# Editing a minibinder against the chaperone Skp

The target is the outer membrane chaperone Skp from Vulcanimicrobiota bacterium.

Target sequence: MKRLLILTATLAAMAGCSSQPATVATLDVTRIQANWPKFINYSNQLASDTDAIQRSGASVRQKQQQLDALRRRYVSMQDEVTGDVRNAAAQVANDKHLRLVVTRQFVGYGGIDITPDVEKILRITEKPSPKP

Starting binder: MSEEEREKRKKFLRRLKELILKAILKDLEKKKEKSKKLSKKALKKAIELADELVKALEELEGKFGNGKNVSVEIVDGVVFISPQ

The predicted pose of the binder on its target:
Amino acid sequence: MKRLLILTATLAAMAGCSSQPATVATLDVTRIQANWPKFINYSNQLASDTDAIQRSGASVRQKQQQLDALRRRYVSMQDEVTGDVRNAAAQVANDKHLRLVVTRQFVGYGGIDITPDVEKILRITEKPSPKP
Amino acid sequence: MSEEEREKRKKFLRRLKELILKAILKDLEKKKEKSKKLSKKALKKAIELADELVKALEELEGKFGNGKNVSVEIVDGVVFISPQ
């Protein structure tokens, strides 16, 4: 019962906050990729698998076939990671009453940066600088 | 800004509006499953939404690309614009 009342009040407040409907959310995917253990582990696994194929005793033609198959598998992993980011970003955007998310590559100035909120959902621990 | 740069930006924004509209219509089809046809009302609302979102982008100072591939997706009613 308490959560139902809080949800109702939140919806009313969100409707009042929609006085800024044209605001754009920005998302720094490069920063997320650089600090996300899931993405980093997939990248490291790809590098390790690539090296193993190149160091094998297989023929040049066999190595090409193996590298092509590996690449297709990692395209699937990239699609999963992209979906995870978009799902988290959509949750943040809906909570903030934002209808549009643009990657920061397209935006030099402006918008609301939702990257920290997305990182929180994905449980990404930022390391913004080396500790002194 | 040169007149050529303004024309390139206008062309990019027009193409972006078309991509956003296509994504909105595709999302509407997914949610209804049976509605394969564009109703005139649904189409008008989709066009108005796409125009509204492009206007919001115009207010940003941006490095809108030279028209390289752009991906538009919709997740839970939120429009995503990213490089392909």

All structures and outcomes described here are computed predictions, and none comes from an experiment.

1. Problem: With the starting binder as the template, what does E61→W/G62→M do in its loop? Solution: The pair is predicted to be neutral, so the template stays. M62 rests against target F106 and V107, which glycine only grazes. W61 keeps the backbone hydrogen bond to target G108 but loses the one to Y109, so gain and loss may cancel.

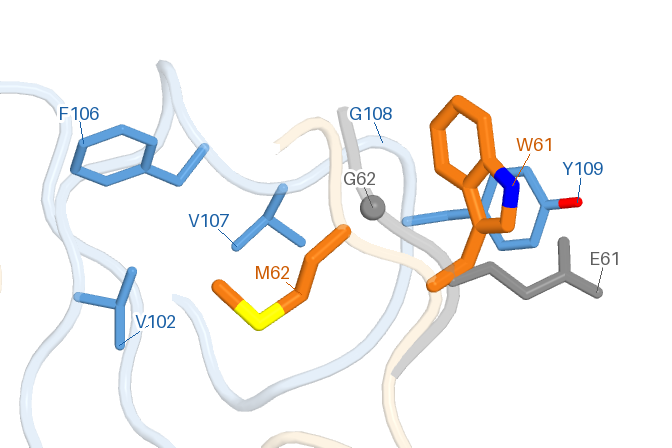
E61→W/G62→M beside target F106 to Y109, with old side chains gray, new ones orange and target residues blue. Only one of the repeated predictions is pictured each time, with dashes for its possible hydrogen bonds; only those that persist from model to model count as bonds in the text.

2. Problem: How does A56→T/I81→R, in the second helix and second strand, fare? Solution: It scores far below the template, with no reliable bound arrangement. In the template, A56 touches target A22, and I81 lies against target L100 and V102. A charge probably suits that hydrophobic patch poorly, though the threonine may share the blame.

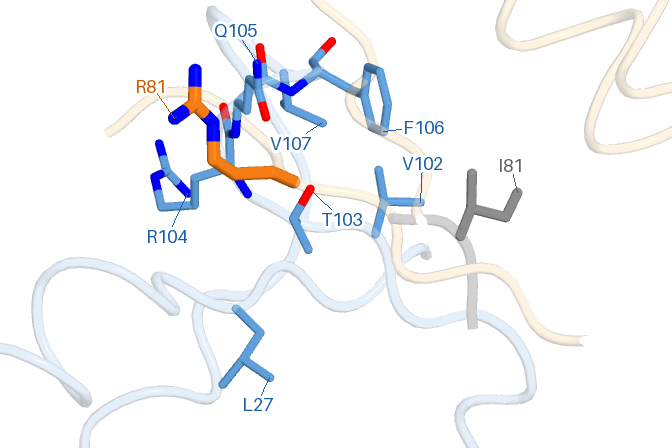
I81→R, superimposed on the template's pose, near target V102, T103 and F106.

3. Problem: What follows from R15→E/I24→L/D76→N? Solution: Predicted binding is essentially unchanged. Binder positions 15 and 24, in the first helix, make no lasting contact before or after. Loop residue 76 hydrogen-bonds to target N94 through its backbone, which asparagine does just as aspartate does.

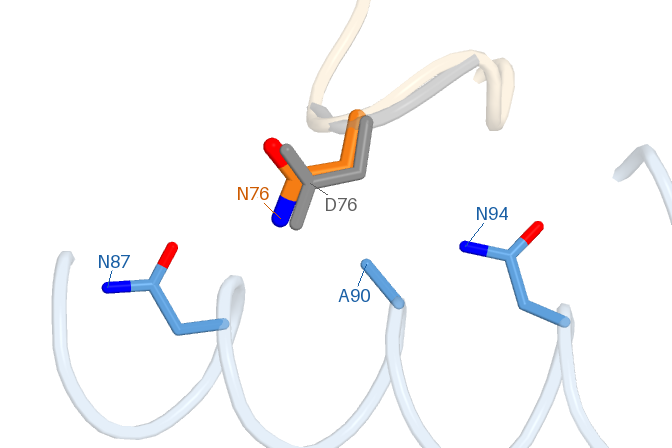
D76→N with target N87, A90 and N94.

4. Problem: What about K63→Q/F80→V, in the loop and second strand? Solution: The candidate scores level with the template. Q63 loses a backbone hydrogen bond to target F106. Where F80 spans target R86, A89, A90 and V101, valine reaches only V101, while binder V75 picks up R86. The aromatic ring appears dispensable.

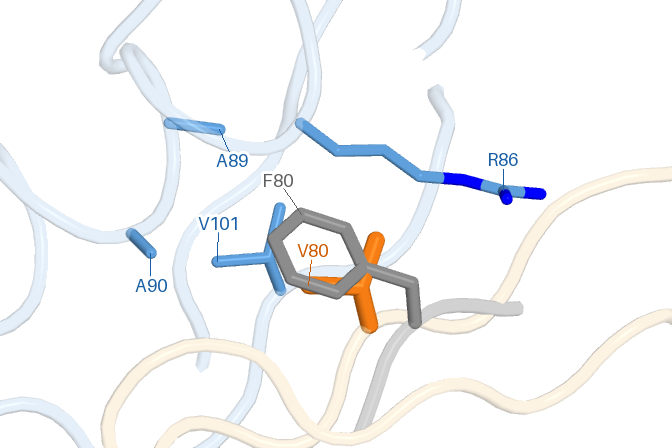
F80→V facing target R86, A89, A90 and V101.

5. Problem: What does V78→F do alone in the second strand? Solution: It is predicted to be strongly deleterious, and the binder can no longer be placed with confidence. V78 fits against A90 and A93 on a target helix. Those small residues allow a close approach, which probably leaves no room for a phenyl ring.

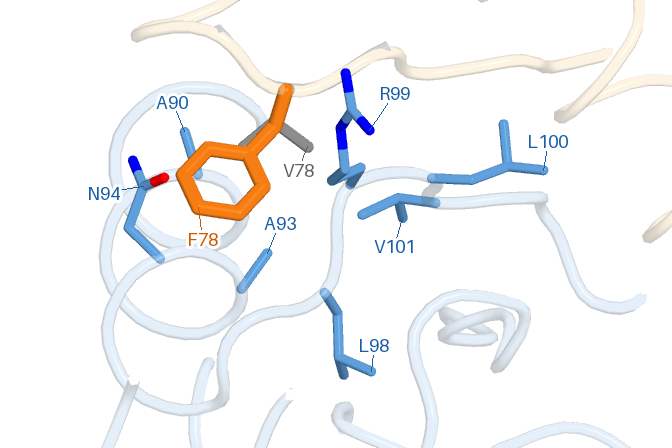
V78→F, overlaid on the template's pose, beside target A90, A93 and N94.

6. Problem: How does the loop respond to G65→A? Solution: The modelled interface is about as good as before. The added methyl reaches target F106, but binder E61 and K63 lose backbone hydrogen bonds to target G108 and F106, respectively. This looks like an even trade.

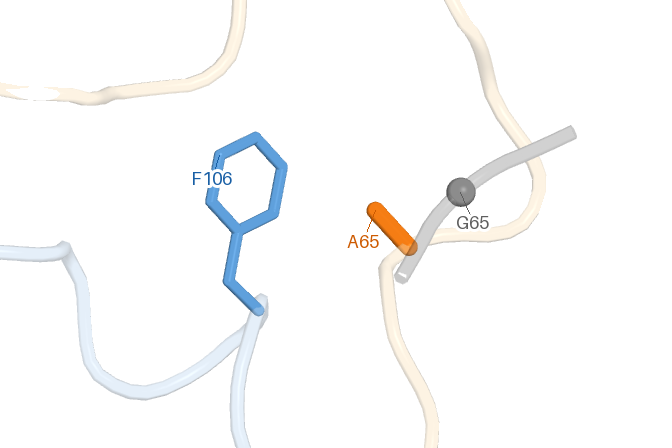
G65→A next to target F106.

7. Problem: What comes of E61→T/V70→T/F80→W? Solution: Predicted binding is weaker. W80 reaches target L27 but leaves A90, and T70 puts a polar group by target F106. The binder loop also loses its backbone hydrogen bonds to target F106, G108 and Y109. That loss may outweigh the new contacts, but no single edit can be blamed.

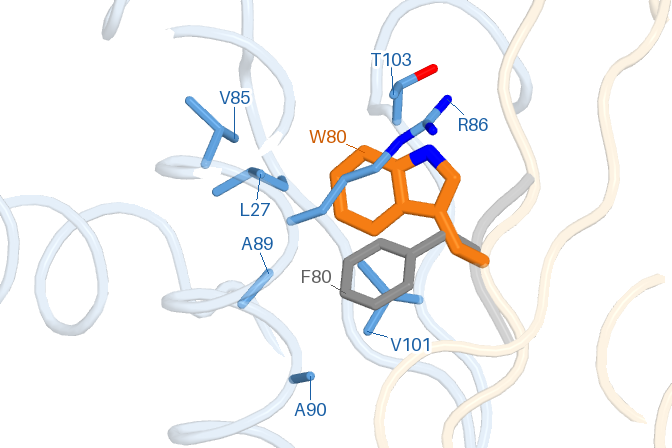
F80→W among target L27, R86, A89 and V101.

8. Problem: Where does L49→E/G62→Y/V79→D land? Solution: Far below the template. E49 forms a salt bridge with target R99, and Y62 leans on target F106. D79 keeps the strand's backbone hydrogen bonds to target R99 and V101, but sets a carboxylate against hydrophobic L100. Stripping water from that charge is a plausible cost.

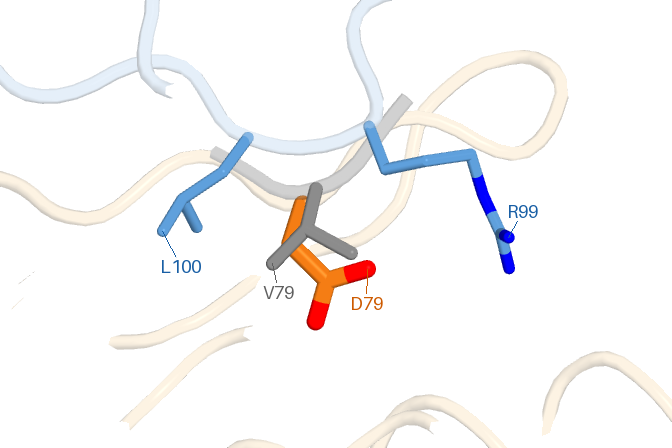
V79→D near target R99 and L100, with the template superimposed on the candidate's pose.

9. Problem: What is the effect of L57→V/V75→R/I81→M? Solution: Together they are predicted to be neutral, and the template is still the starting binder. V57 withdraws from target V24 and L100, while M81 keeps target V102 and swaps L100 for F106. R75 hydrogen-bonds to target N87, and binder E73 gains a salt bridge with target R86, perhaps offsetting the lost packing.

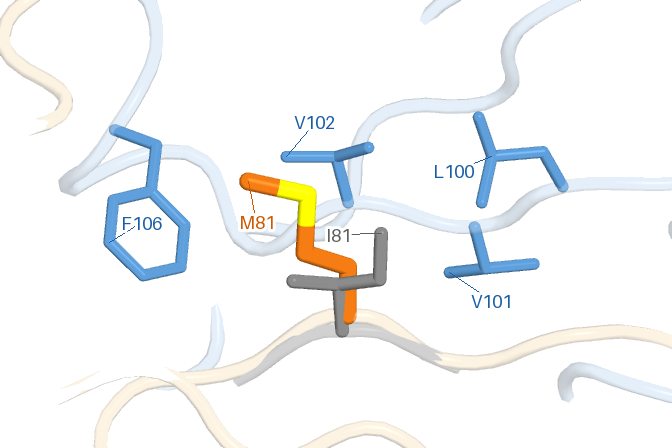
I81→M with target L100, V101, V102 and F106.

10. Problem: What happens with A56→G/L60→I in the second helix? Solution: The modelled interface improves, and this candidate becomes the template. I60 retains leucine's contacts with target V24, V107 and G110. G56 only skims target A22, but binder E52 now forms a backbone hydrogen bond with it, and binder K55 and E59 meet target P21. Removing the methyl may let this target loop come closer, although neither edit is tested alone.

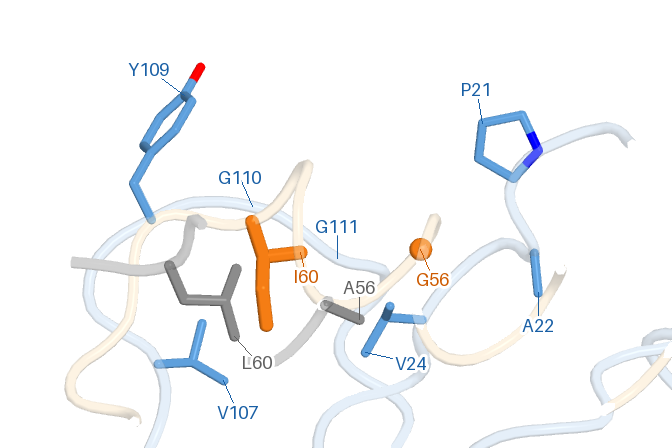
A56→G/L60→I beside target P21, A22, V24, V107 and G110.

11. Problem: How does L53→M/L57→V/F80→I compare? Solution: Predicted binding is stronger, and all three edits join the template. Flexible M53 keeps target L100 and adds R99. V57 eases away from target L100, and I80 holds target R86 and V101 while giving up A89 and A90. Methionine's reach may help, but the credit belongs to the set.

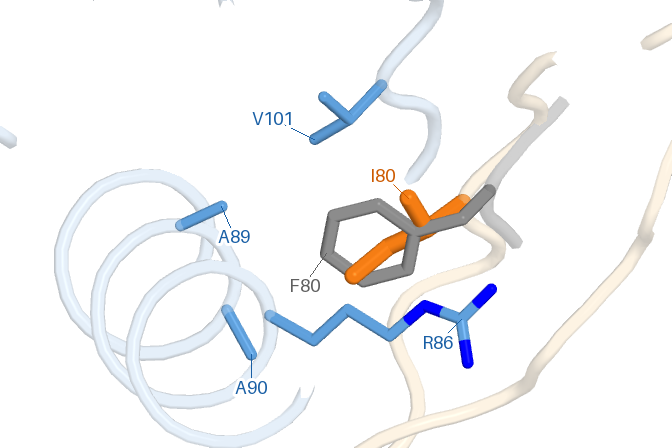
F80→I opposite target R86, A89, A90 and V101.

12. Problem: What does L49→F/V79→R bring? Solution: The candidate scores far below the template and yields no trustworthy complex. In the template, L49 only brushes target R99, whereas V79 sits on target L100. As with aspartate earlier, a charge at 79 is a likely culprit, here also near the positive R99, though F49 may contribute.

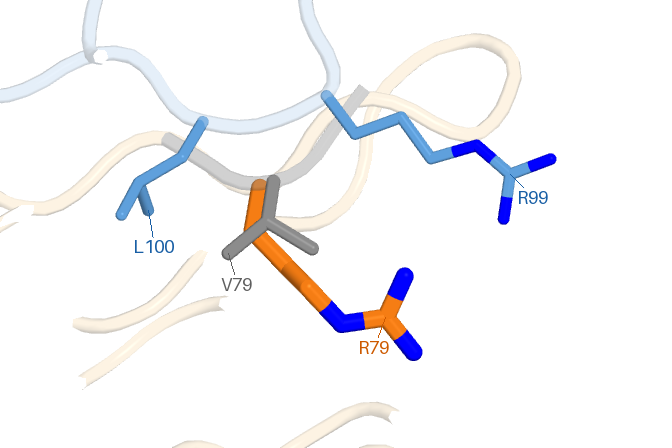
V79→R alongside target R99 and L100.

13. Problem: And M53→T/I60→V, both in the second helix? Solution: The modelled interface deteriorates sharply. V60 touches the same target residues as isoleucine, while T53 keeps target L100 but loses R99. Binder E52 and K55 also lose contacts with target S19, P21 and A22. The shorter side chains may seat the helix less well against that loop.

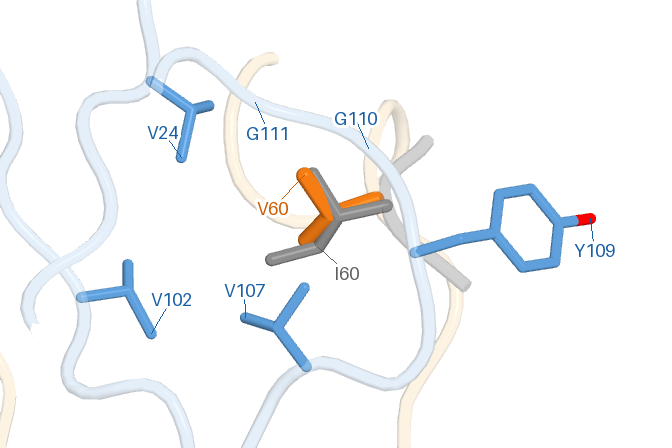
I60→V among target V24, V107, Y109 and G110.

14. Problem: What does E52→Q change? Solution: It is predicted to be neutral and is not kept. This helix residue shifts from target S19 to Q20, and some binder contacts with target F106 to G108 fade. Its backbone hydrogen bond to target A22 survives, and the negative charge seems unnecessary.

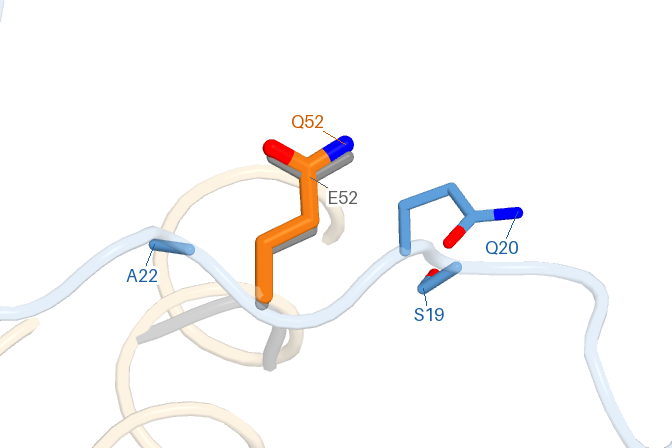
E52→Q by target S19, Q20 and A22.

15. Problem: How does E61→L play out in the loop? Solution: It is predicted to be beneficial and enters the template. Glutamate's backbone hydrogen bonds to target G108 and Y109 give way to leucine lying against target F106. Binder F12 replaces F64 on that ring, binder G62 bonds to its backbone, and binder I60 reaches target Y109. A nonpolar side chain plausibly helps the loop settle around F106.

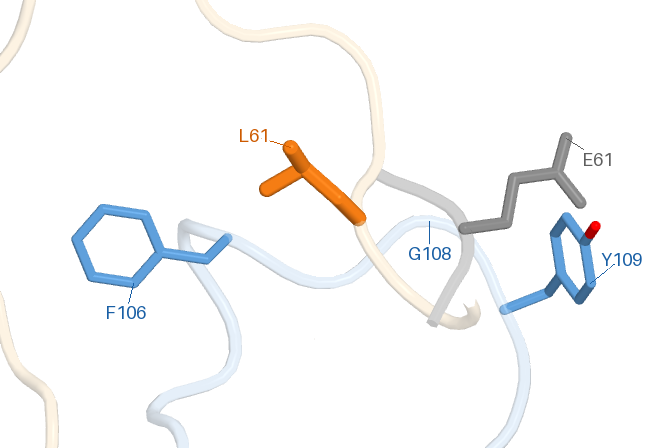
E61→L with target F106, G108 and Y109.

16. Problem: What results from V79→L/I81→Y in the second strand? Solution: Predicted binding is much weaker. The backbone hydrogen bonds persist, L79 still meets target L100, and Y81 trades L100 for target F106. Methionine makes the same trade in a neutral candidate, so the contacts alone do not explain the drop. Losing two β-branched residues, which favor strands, may matter.

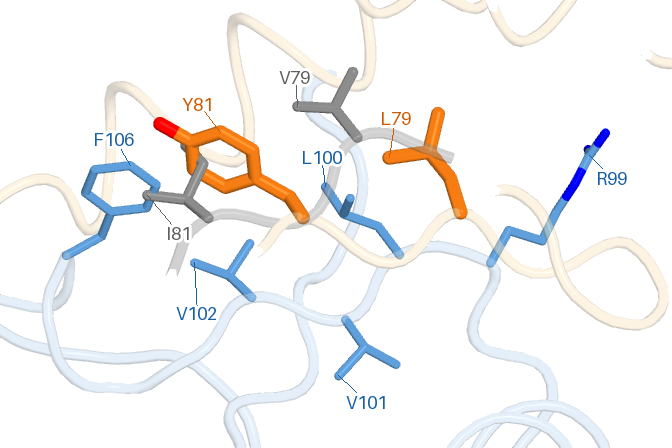
V79→L/I81→Y along target R99 to V102 and F106.

17. Problem: What does E48→L/E59→V do on the second helix? Solution: The candidate roughly ties with the template, which stays. L48 gains a contact with target S19, and V59 touches target P21 as glutamate does. Extra hydrophobic surface here seems to offer little.

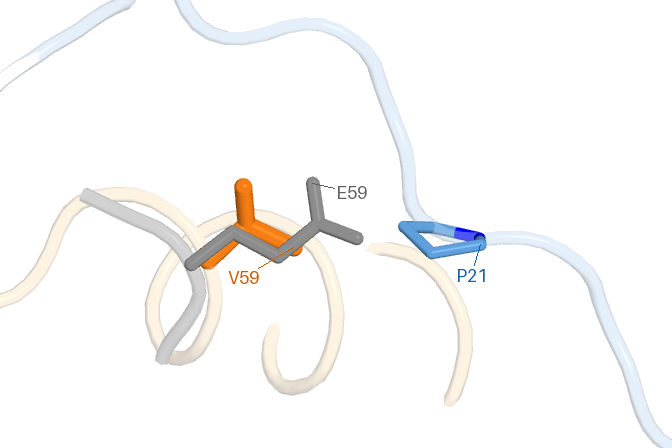
E59→V next to target P21.

18. Problem: How does E73→S fare in the first strand? Solution: Predicted binding hardly moves, and the edit is not kept. Glutamate lies against target R86, which the shorter serine scarcely reaches, suggesting that this contact contributes little.

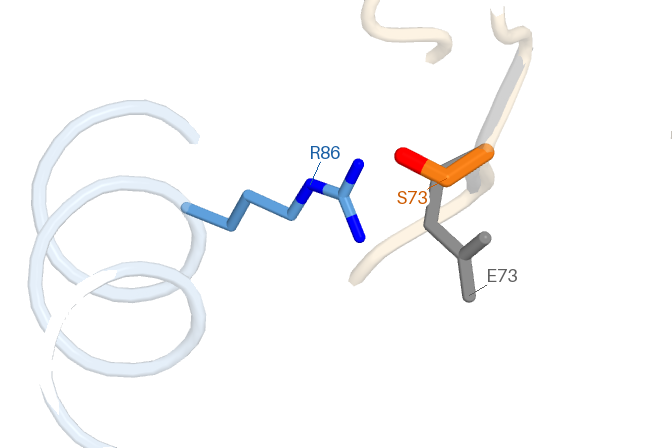
E73→S near target R86.

The best design is candidate 15, which carries L53→M/A56→G/L57→V/L60→I/E61→L/F80→I. It scores far above the starting binder, and its interface is predicted with confidence.

Final binder: MSEEEREKRKKFLRRLKELILKAILKDLEKKKEKSKKLSKKALKKAIELADEMVKGVEEILGKFGNGKNVSVEIVDGVVIISPQ

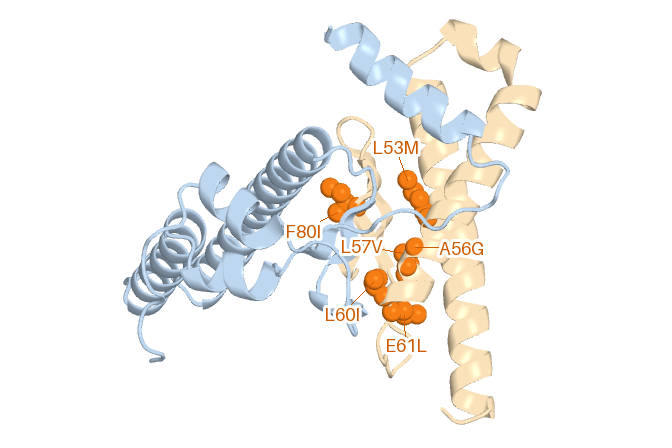
The final complex, with the target pale blue, the binder pale orange and side chains that differ from the start as orange spheres.

Against this target, the predictions favor a binder strand whose backbone pairs with target R99, V101 and T103. They prefer compact, β-branched hydrophobic side chains there: V78 against target A90 and A93, V79 against target L100, and I81 against target L100 and V102. Binder position 80 is more tolerant, with phenylalanine, valine or isoleucine all accommodated.

On the second helix, the favored combination has M53 on target R99 and L100, glycine at 56 beside the target's S19 to A22 loop, and I60 between target V24 and V107. In the binder loop, leucine at 61 is favored against target F106. The charges at binder positions 52 and 73 appear optional.

The predictions argue against phenylalanine at binder position 78. With less certainty, because those edits come in groups, they also discourage charged residues at 79 or 81, pairing L79 with Y81, and shortening 53 and 60 together.